Student: The target is a DUF3135 domain-containing protein from the Telluria group.

Target sequence: METLEQRITQGEQARQVLDNPAFAKAFADIEQEHVEAWKNSPARDPAGRETLWMTVKLLHKLRSTLEAAMTDGRLAKVDLEHEQAMLARERAEGVVIR

Starting minibinder: MEELLVYIARELFEDDEELSAFIDWYSRYAERVAREGGGSARRRVRAASILLSVLRAVREAARRAS

This is the structural model for those sequences.
């Protein structure tokens, strides 16, 4: 089970990866090469075509997984801030008595 | 980065066996690209090498976390 802090950390790491221009270029190049190879692959090589297609699917899922982690981390940060604000109010009320 | 790599492993693959099988399958593809050559061979080999490095790092992180 992931804590709010773990989700925040994963999301920040995903954002750093997605925002890195060198990574973005490498990822786009890898995807383009596999899509083009698949488009140009001969029908007589079905195993090769399947490998290319599965790799493209993997690349798409990897990108969506990173995007999902970033979004989830942002949501976890909002939740943590709300939790911290509620705890701070409770502590302030406790100091005031009753 | 370790937490992200473990997350990726769990989201993309059911277990170490599936991840390892994909790494093996993809490395055979990369070797074929290297042998066949062509005008874009260096670019294609570099791209495959980067992806393999990422997948291997993902596997190592998942193994450490298990």
């Amino acid at each position: 089970m992931e804590t709010l802090e773990q989700r925040i950390t994963q999301g920040e790491q995903a954002r750093q990866v997605l925002d890195n221009p060198a990574f973005a270029k490498a990822f786009a190049d890898i995807e383009q090469e596999h899509v083009e190879a698949w488009k140009n692959s001969p029908a007589r090589d079905p195993a090769g075509r399947e490998t290319l297609w599965m790799t493209v699917k993997l690349l798409h899922k990897l990108r969506s997984t990173l995007e999902a982690a970033m979004t989830d981390g942002r949501l976890a940060k909002v939740d943590l801030e709300h939790e911290q604000a509620m705890l701070a109010r409770e502590r302030a009320e406790g100091v005031v008595i009753r | 980065m370790e937490e992200l790599l473990v997350y990726i492993a769990r989201e993309l693959f059911e277990d170490d066996e599936e991840l390892s099988a994909f790494i093996d399958w993809y490395s055979r593809y990369a070797e074929r690209v290297a042998r066949e050559g062509g005008g874009s061979a260096r670019r294609r080999v570099r791209a495959a090498s980067i992806l393999l490095s990422v997948l291997r790092a993902v596997r190592e992180a998942a193994r450490r976390a298990s």

Tutor: The structures here are modeled, so every effect on binding is a prediction rather than a measurement.

Student: What happens in the first step, binder Leu12 to Phe?

Tutor: It ranks lower than the start, which remains the baseline. Leu12, in helix 1, nestles against target Leu58, Lys61 and Leu62. The Phe variant cannot be placed reliably on the target, so we can only infer that the ring fits this spot poorly.

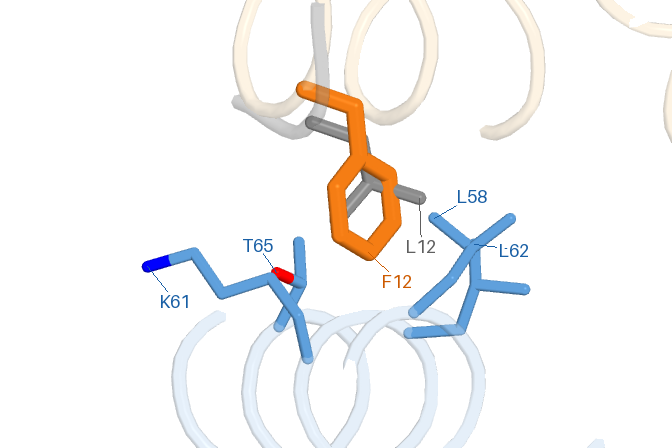
Binder Leu12 to Phe, with the old side chain in gray, the new one in orange, and target Leu58, Lys61, Leu62 and Thr65 in blue. Throughout, dashed lines are the polar contacts of just the one model drawn; the discussion ignores those that don't recur across predictions.

Student: And binder Glu3 to Asp, in the same helix?

Tutor: That is predicted to be neutral, and Glu stays. Glu3 lies against target Thr9 and hydrogen-bonds to Gln13, whereas the shorter Asp only grazes that area. Those contacts seem to contribute little by themselves.

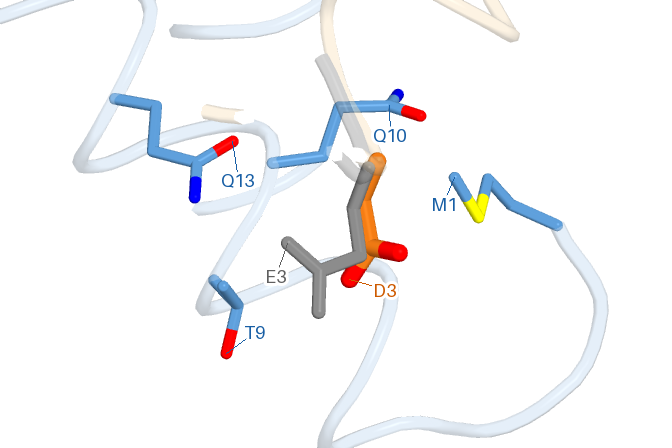
Binder Glu3 to Asp, beside target Thr9, Gln10 and Gln13.

Student: What about binder Asp24 to Glu together with Ala62 to Gly?

Tutor: The pair ranks higher and joins the baseline. Neither position 24 in helix 2 nor position 62 in helix 3 has a lasting target contact before or after. The contacts don't explain the gain, and neither mutation can take the credit alone.

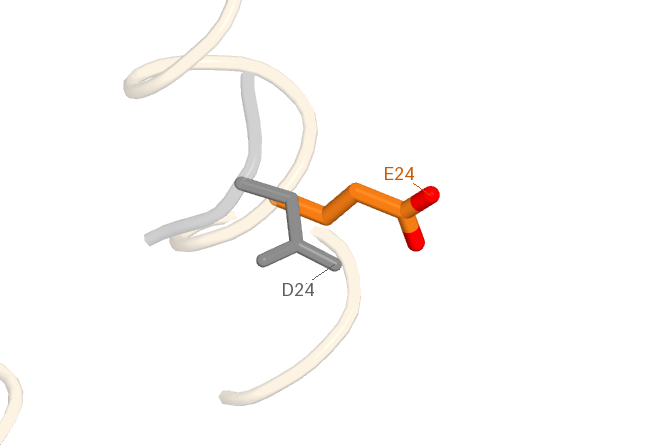
Binder Asp24 to Glu, with no target residue near enough to draw.

Student: How do binder Glu3 to Asn and Leu51 to Phe fare together?

Tutor: They are computed to be unfavorable and are dropped. Asn3 loses the hydrogen bond to target Gln13. In helix 3, Phe51 presses against target Thr55, Leu58 and Leu59, where Leu made only faint contact, but binder Leu55 loses target Leu58. The ring may displace neighboring packing, though either mutation could be responsible.

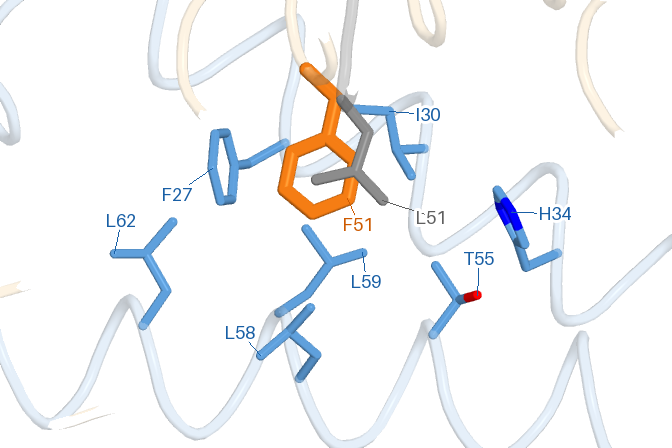
Binder Leu51 to Phe, among target residues including His34, Thr55, Leu58 and Leu59.

Student: What does binder Ser40 to Lys do?

Tutor: It ranks about the same, so the baseline keeps Ser. This helix 3 residue only brushes target Glu33, and Lys forms no persistent contact despite its complementary charge.

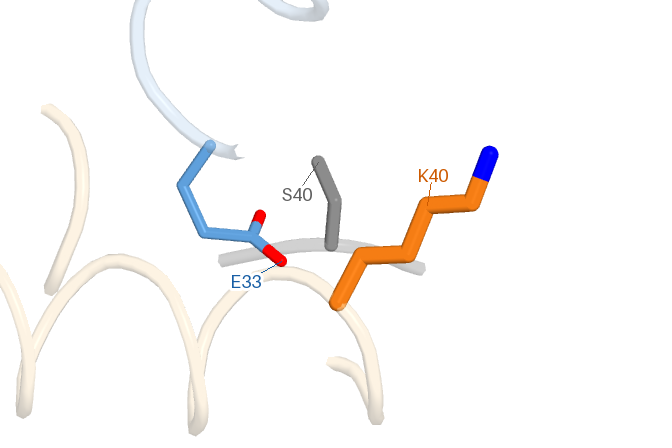
Binder Ser40 to Lys, near target Glu33.

Student: And binder Met1 to Asn, at the N-terminus?

Tutor: That is expected to reduce affinity sharply, and Met stays. Met1 rests on the hydrophobic target Val17. Asn turns to target Gln13, making a backbone hydrogen bond, while binder Glu3 loses its own bond to that residue. Binder Glu11 and Trp25 also lose touch with target Thr65 and Glu50, respectively. Met may be an anchor that helps seat the binder.

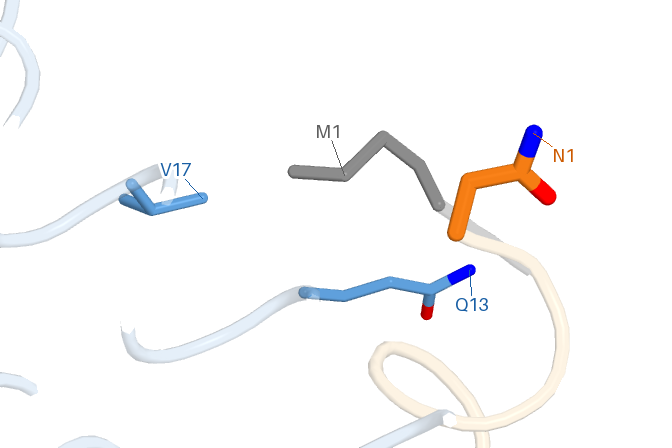
Binder Met1 to Asn, with target Gln13 and Val17.

Student: What comes of binder Trp25 to Arg, in helix 2?

Tutor: It is predicted to be strongly beneficial and enters the baseline. Trp25 lies across target Glu50, Thr51 and Met54 and hydrogen-bonds to Thr51. Arg keeps that bond and the packing with Thr51 and Met54. A flexible, positive side chain plausibly suits the neighborhood of acidic Glu50 better than a bulky ring.

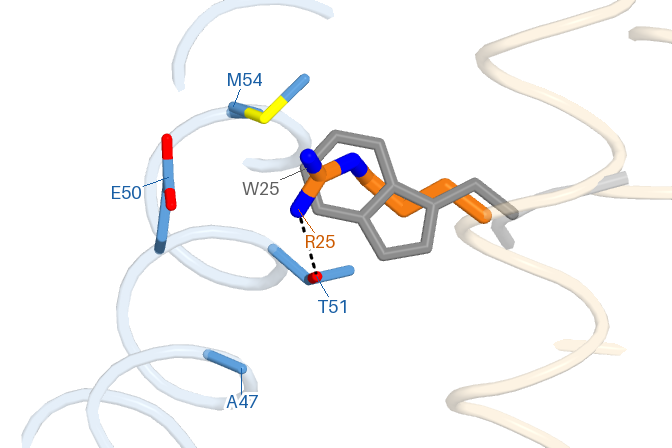
Binder Trp25 to Arg, beside target Ala47, Glu50, Thr51 and Met54.

Student: Suppose binder Glu11 to Thr is paired with Leu12 to Glu?

Tutor: The design ranks far lower, and neither is kept. Thr11 retains little of Glu's contact with target Thr65. Glu12 hydrogen-bonds to Thr65 and still meets target Leu58 and Lys61, but loses Leu62. Burying a charge beside leucines is probably costly, although this step doesn't separate the mutations.

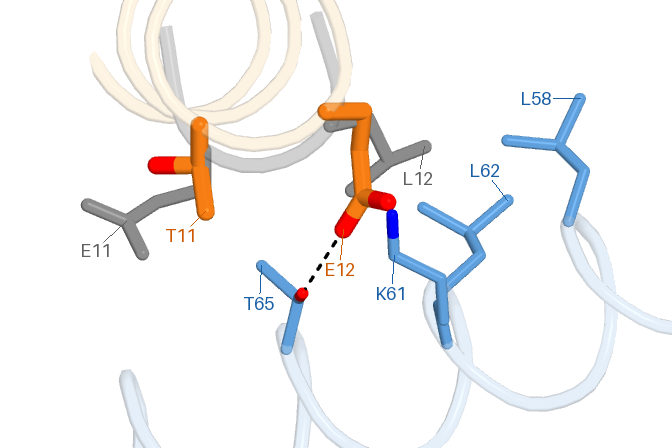
Binder Leu12 to Glu and Glu11 to Thr, with target Leu58, Lys61, Leu62 and Thr65.

Student: What about binder Glu3 to Ser with Leu51 to His?

Tutor: That combination is expected to hurt badly, so the baseline stands. Beforehand, Glu3 engages target Thr9, Gln10 and Gln13, while Leu51 skims target His34, Thr55 and Leu59. The variant has no trustworthy bound arrangement, so its contacts cannot tell us why.

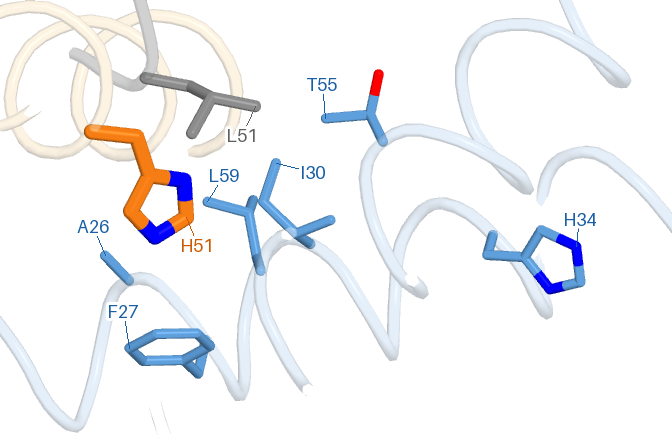
Binder Leu51 to His, among target residues including Ile30, His34, Thr55 and Leu59.

Student: How does binder Arg44 to Leu, in helix 3, compare?

Tutor: It is expected to enhance affinity and is carried forward. Arg44 hardly reaches target Glu33 and Ala37, whereas Leu settles against both and against His34. Binder Leu51 also gains firm contact with target Leu59. Despite the nearby acid, this spot appears to favor compact nonpolar packing over a positive charge.

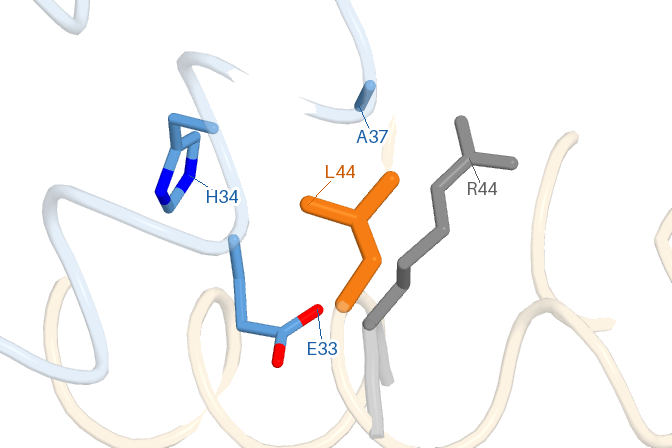
Binder Arg44 to Leu, with target Glu33, His34 and Ala37.

Student: And binder Ala47 to Val combined with Leu51 to His?

Tutor: This step is predicted to be deleterious and is set aside. Val47 keeps Ala's contacts with target Ile30 and Glu33 and adds Asp29, and His51 still meets target Leu59. However, binder Ile50 loses target Ile30. Val may crowd its neighbor, or His may be too polar here.

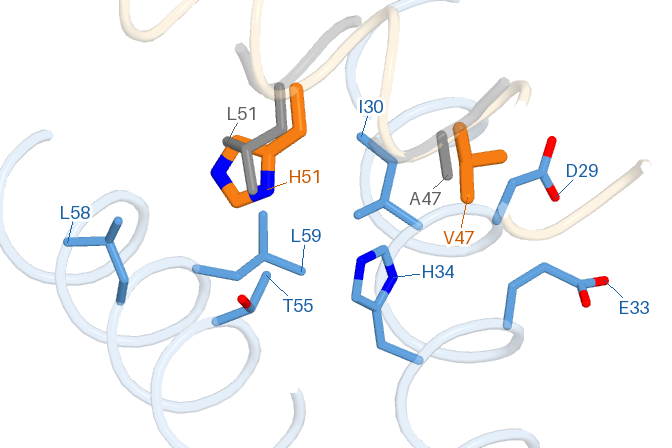
Binder Ala47 to Val and Leu51 to His, with target residues including Asp29, Ile30, Glu33 and Leu59.

Student: What is the effect of binder Tyr29 to Ile, in helix 2?

Tutor: It ranks lower, so Tyr remains. The ring spans target Gly48, Thr51 and Leu52, while Ile reaches only Thr51. Binder Arg25 also loses its contact with target Met54 and the salt bridge it makes to target Glu50 in the current baseline. The ring may both cover the surface and help position Arg25.

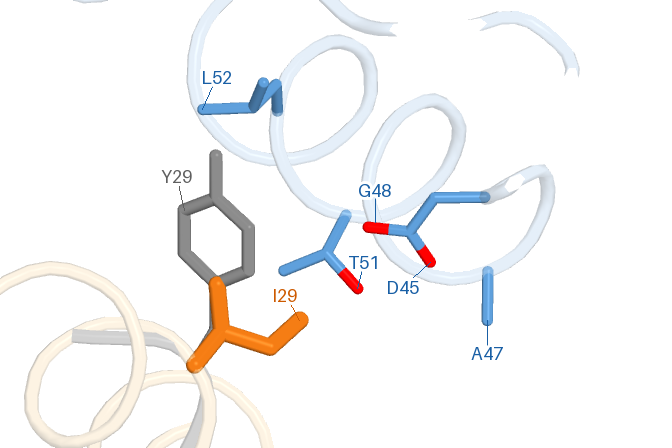
Binder Tyr29 to Ile, near target residues including Gly48, Thr51 and Leu52.

Student: What does binder Met1 to Asn do on this baseline?

Tutor: It is again computed to be unfavorable, though less severely, and is not adopted. The contact with target Val17 disappears, Asn only grazes target Gln13, and binder Glu3 again loses its hydrogen bond. That supports an anchoring role for Met.

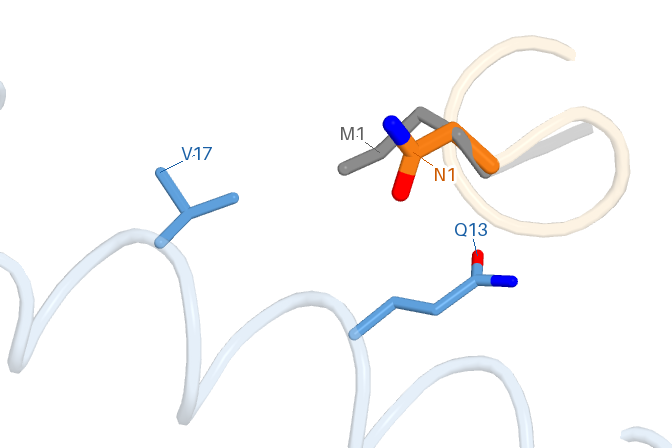
Binder Met1 to Asn, beside target Gln13 and Val17.

Student: How about binder Arg56 to Tyr with Gly62 to Ala?

Tutor: Together they are predicted to be neutral, leaving the baseline unchanged. Neither helix 3 position engages the target consistently in either form. Restoring Ala62 at no evident cost hints that Gly is dispensable, but Tyr56 could mask an effect.

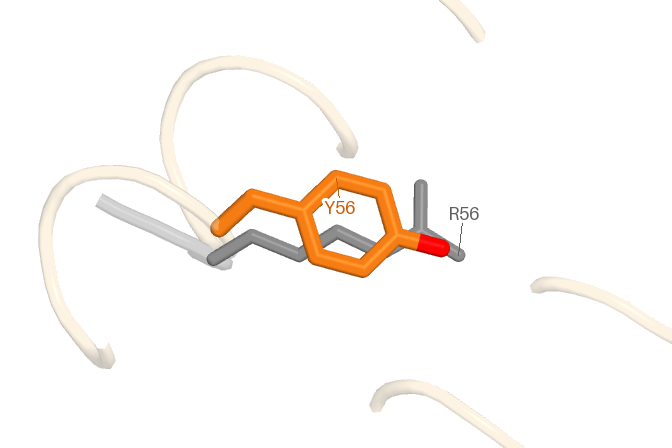
Binder Arg56 to Tyr, with no target residue close enough to show.

Student: And binder Ile8 to Asp, in helix 1?

Tutor: It is expected to reduce affinity greatly, so Ile is retained. Ile8 sits against target Leu62, while Asp leaves it and merely brushes target Thr65. Binder Glu3 and the Leu4 backbone lose their hydrogen bonds to target Gln13, and Glu3 also loses target Thr9. A charge at this hydrophobic spot seems to unseat the start of the helix.

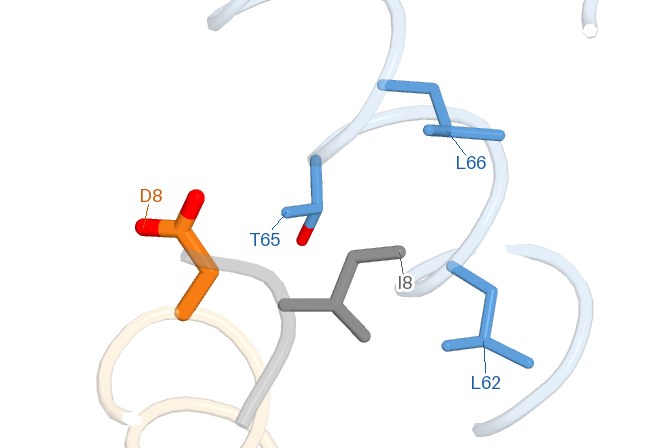
Binder Ile8 to Asp, with target Leu62, Thr65 and Leu66.

Student: What happens with binder Glu11 to Leu plus Tyr26 to Phe?

Tutor: The pair is expected to hurt and is discarded. Leu11 touches target Thr65 as Glu did. Phe26, in helix 2, stays against target His34 and Thr55 but, lacking the hydroxyl, loses the hydrogen bond to His34. Binder Met1 trades target Val17 for a backbone bond to Gln13, and binder Arg25 gains packing with target Thr51. The missing His34 bond is a plausible cause, but it isn't isolated.

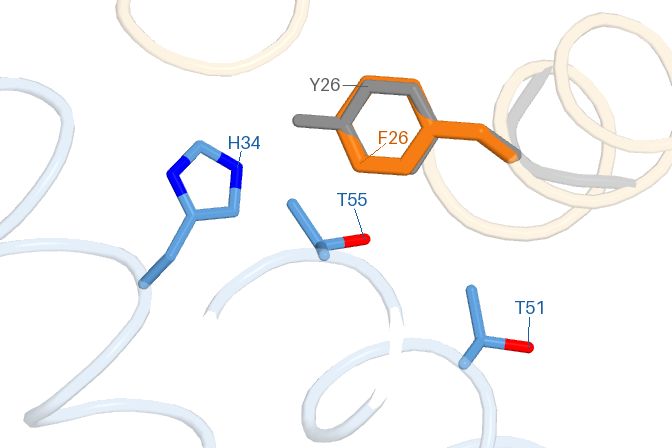
Binder Tyr26 to Phe, beside target His34, Thr51 and Thr55.

Student: Which design is best overall?

Tutor: The binder carrying Asp24 to Glu, Trp25 to Arg, Arg44 to Leu and Ala62 to Gly. It ranks far higher than the start, and its interface is predicted with confidence.

Final sequence: MEELLVYIARELFEDDEELSAFIERYSRYAERVAREGGGSARRLVRAASILLSVLRAVREAGRRAS

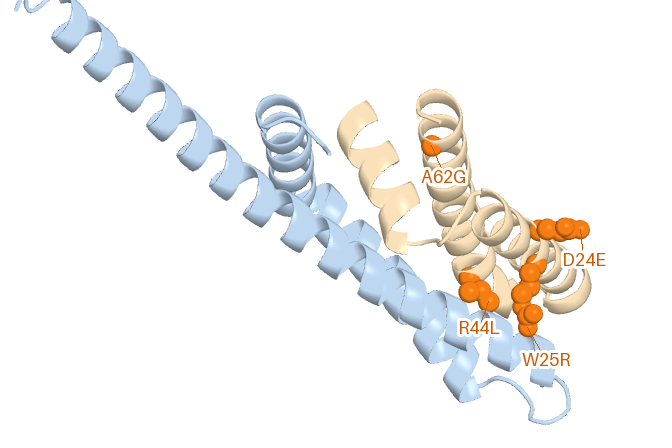
The final complex, with the target in pale blue, the binder in pale orange and side chains that differ from the start as orange spheres.

Student: So what does this target want from a binder?

Tutor: The predictions favor nonpolar anchors in and just before helix 1: Met1 on target Val17, Ile8 on target Leu62, and Leu12 against target Leu58 and Leu62. Binder Leu4, Tyr7, Phe13 and Phe22 extend the packing, and Arg32 and Arg43 form salt bridges with target Asp45 and Glu33, although no step varies them.

In helix 2, they favor Arg25 beside target Glu50 and Thr51, a broad ring at position 29, and possibly Tyr26 for its bond to target His34. In helix 3, they favor Leu44 against target Glu33, His34 and Ala37. Binder Ala47 and Leu51 look safest unchanged, though that evidence comes only from paired mutations.

They argue against Asn at binder position 1, an acid at 8 and probably at 12, Phe at 12, and Ile at 29. Overall, the predictions favor side chains that match the local surface while preserving their neighbors' contacts.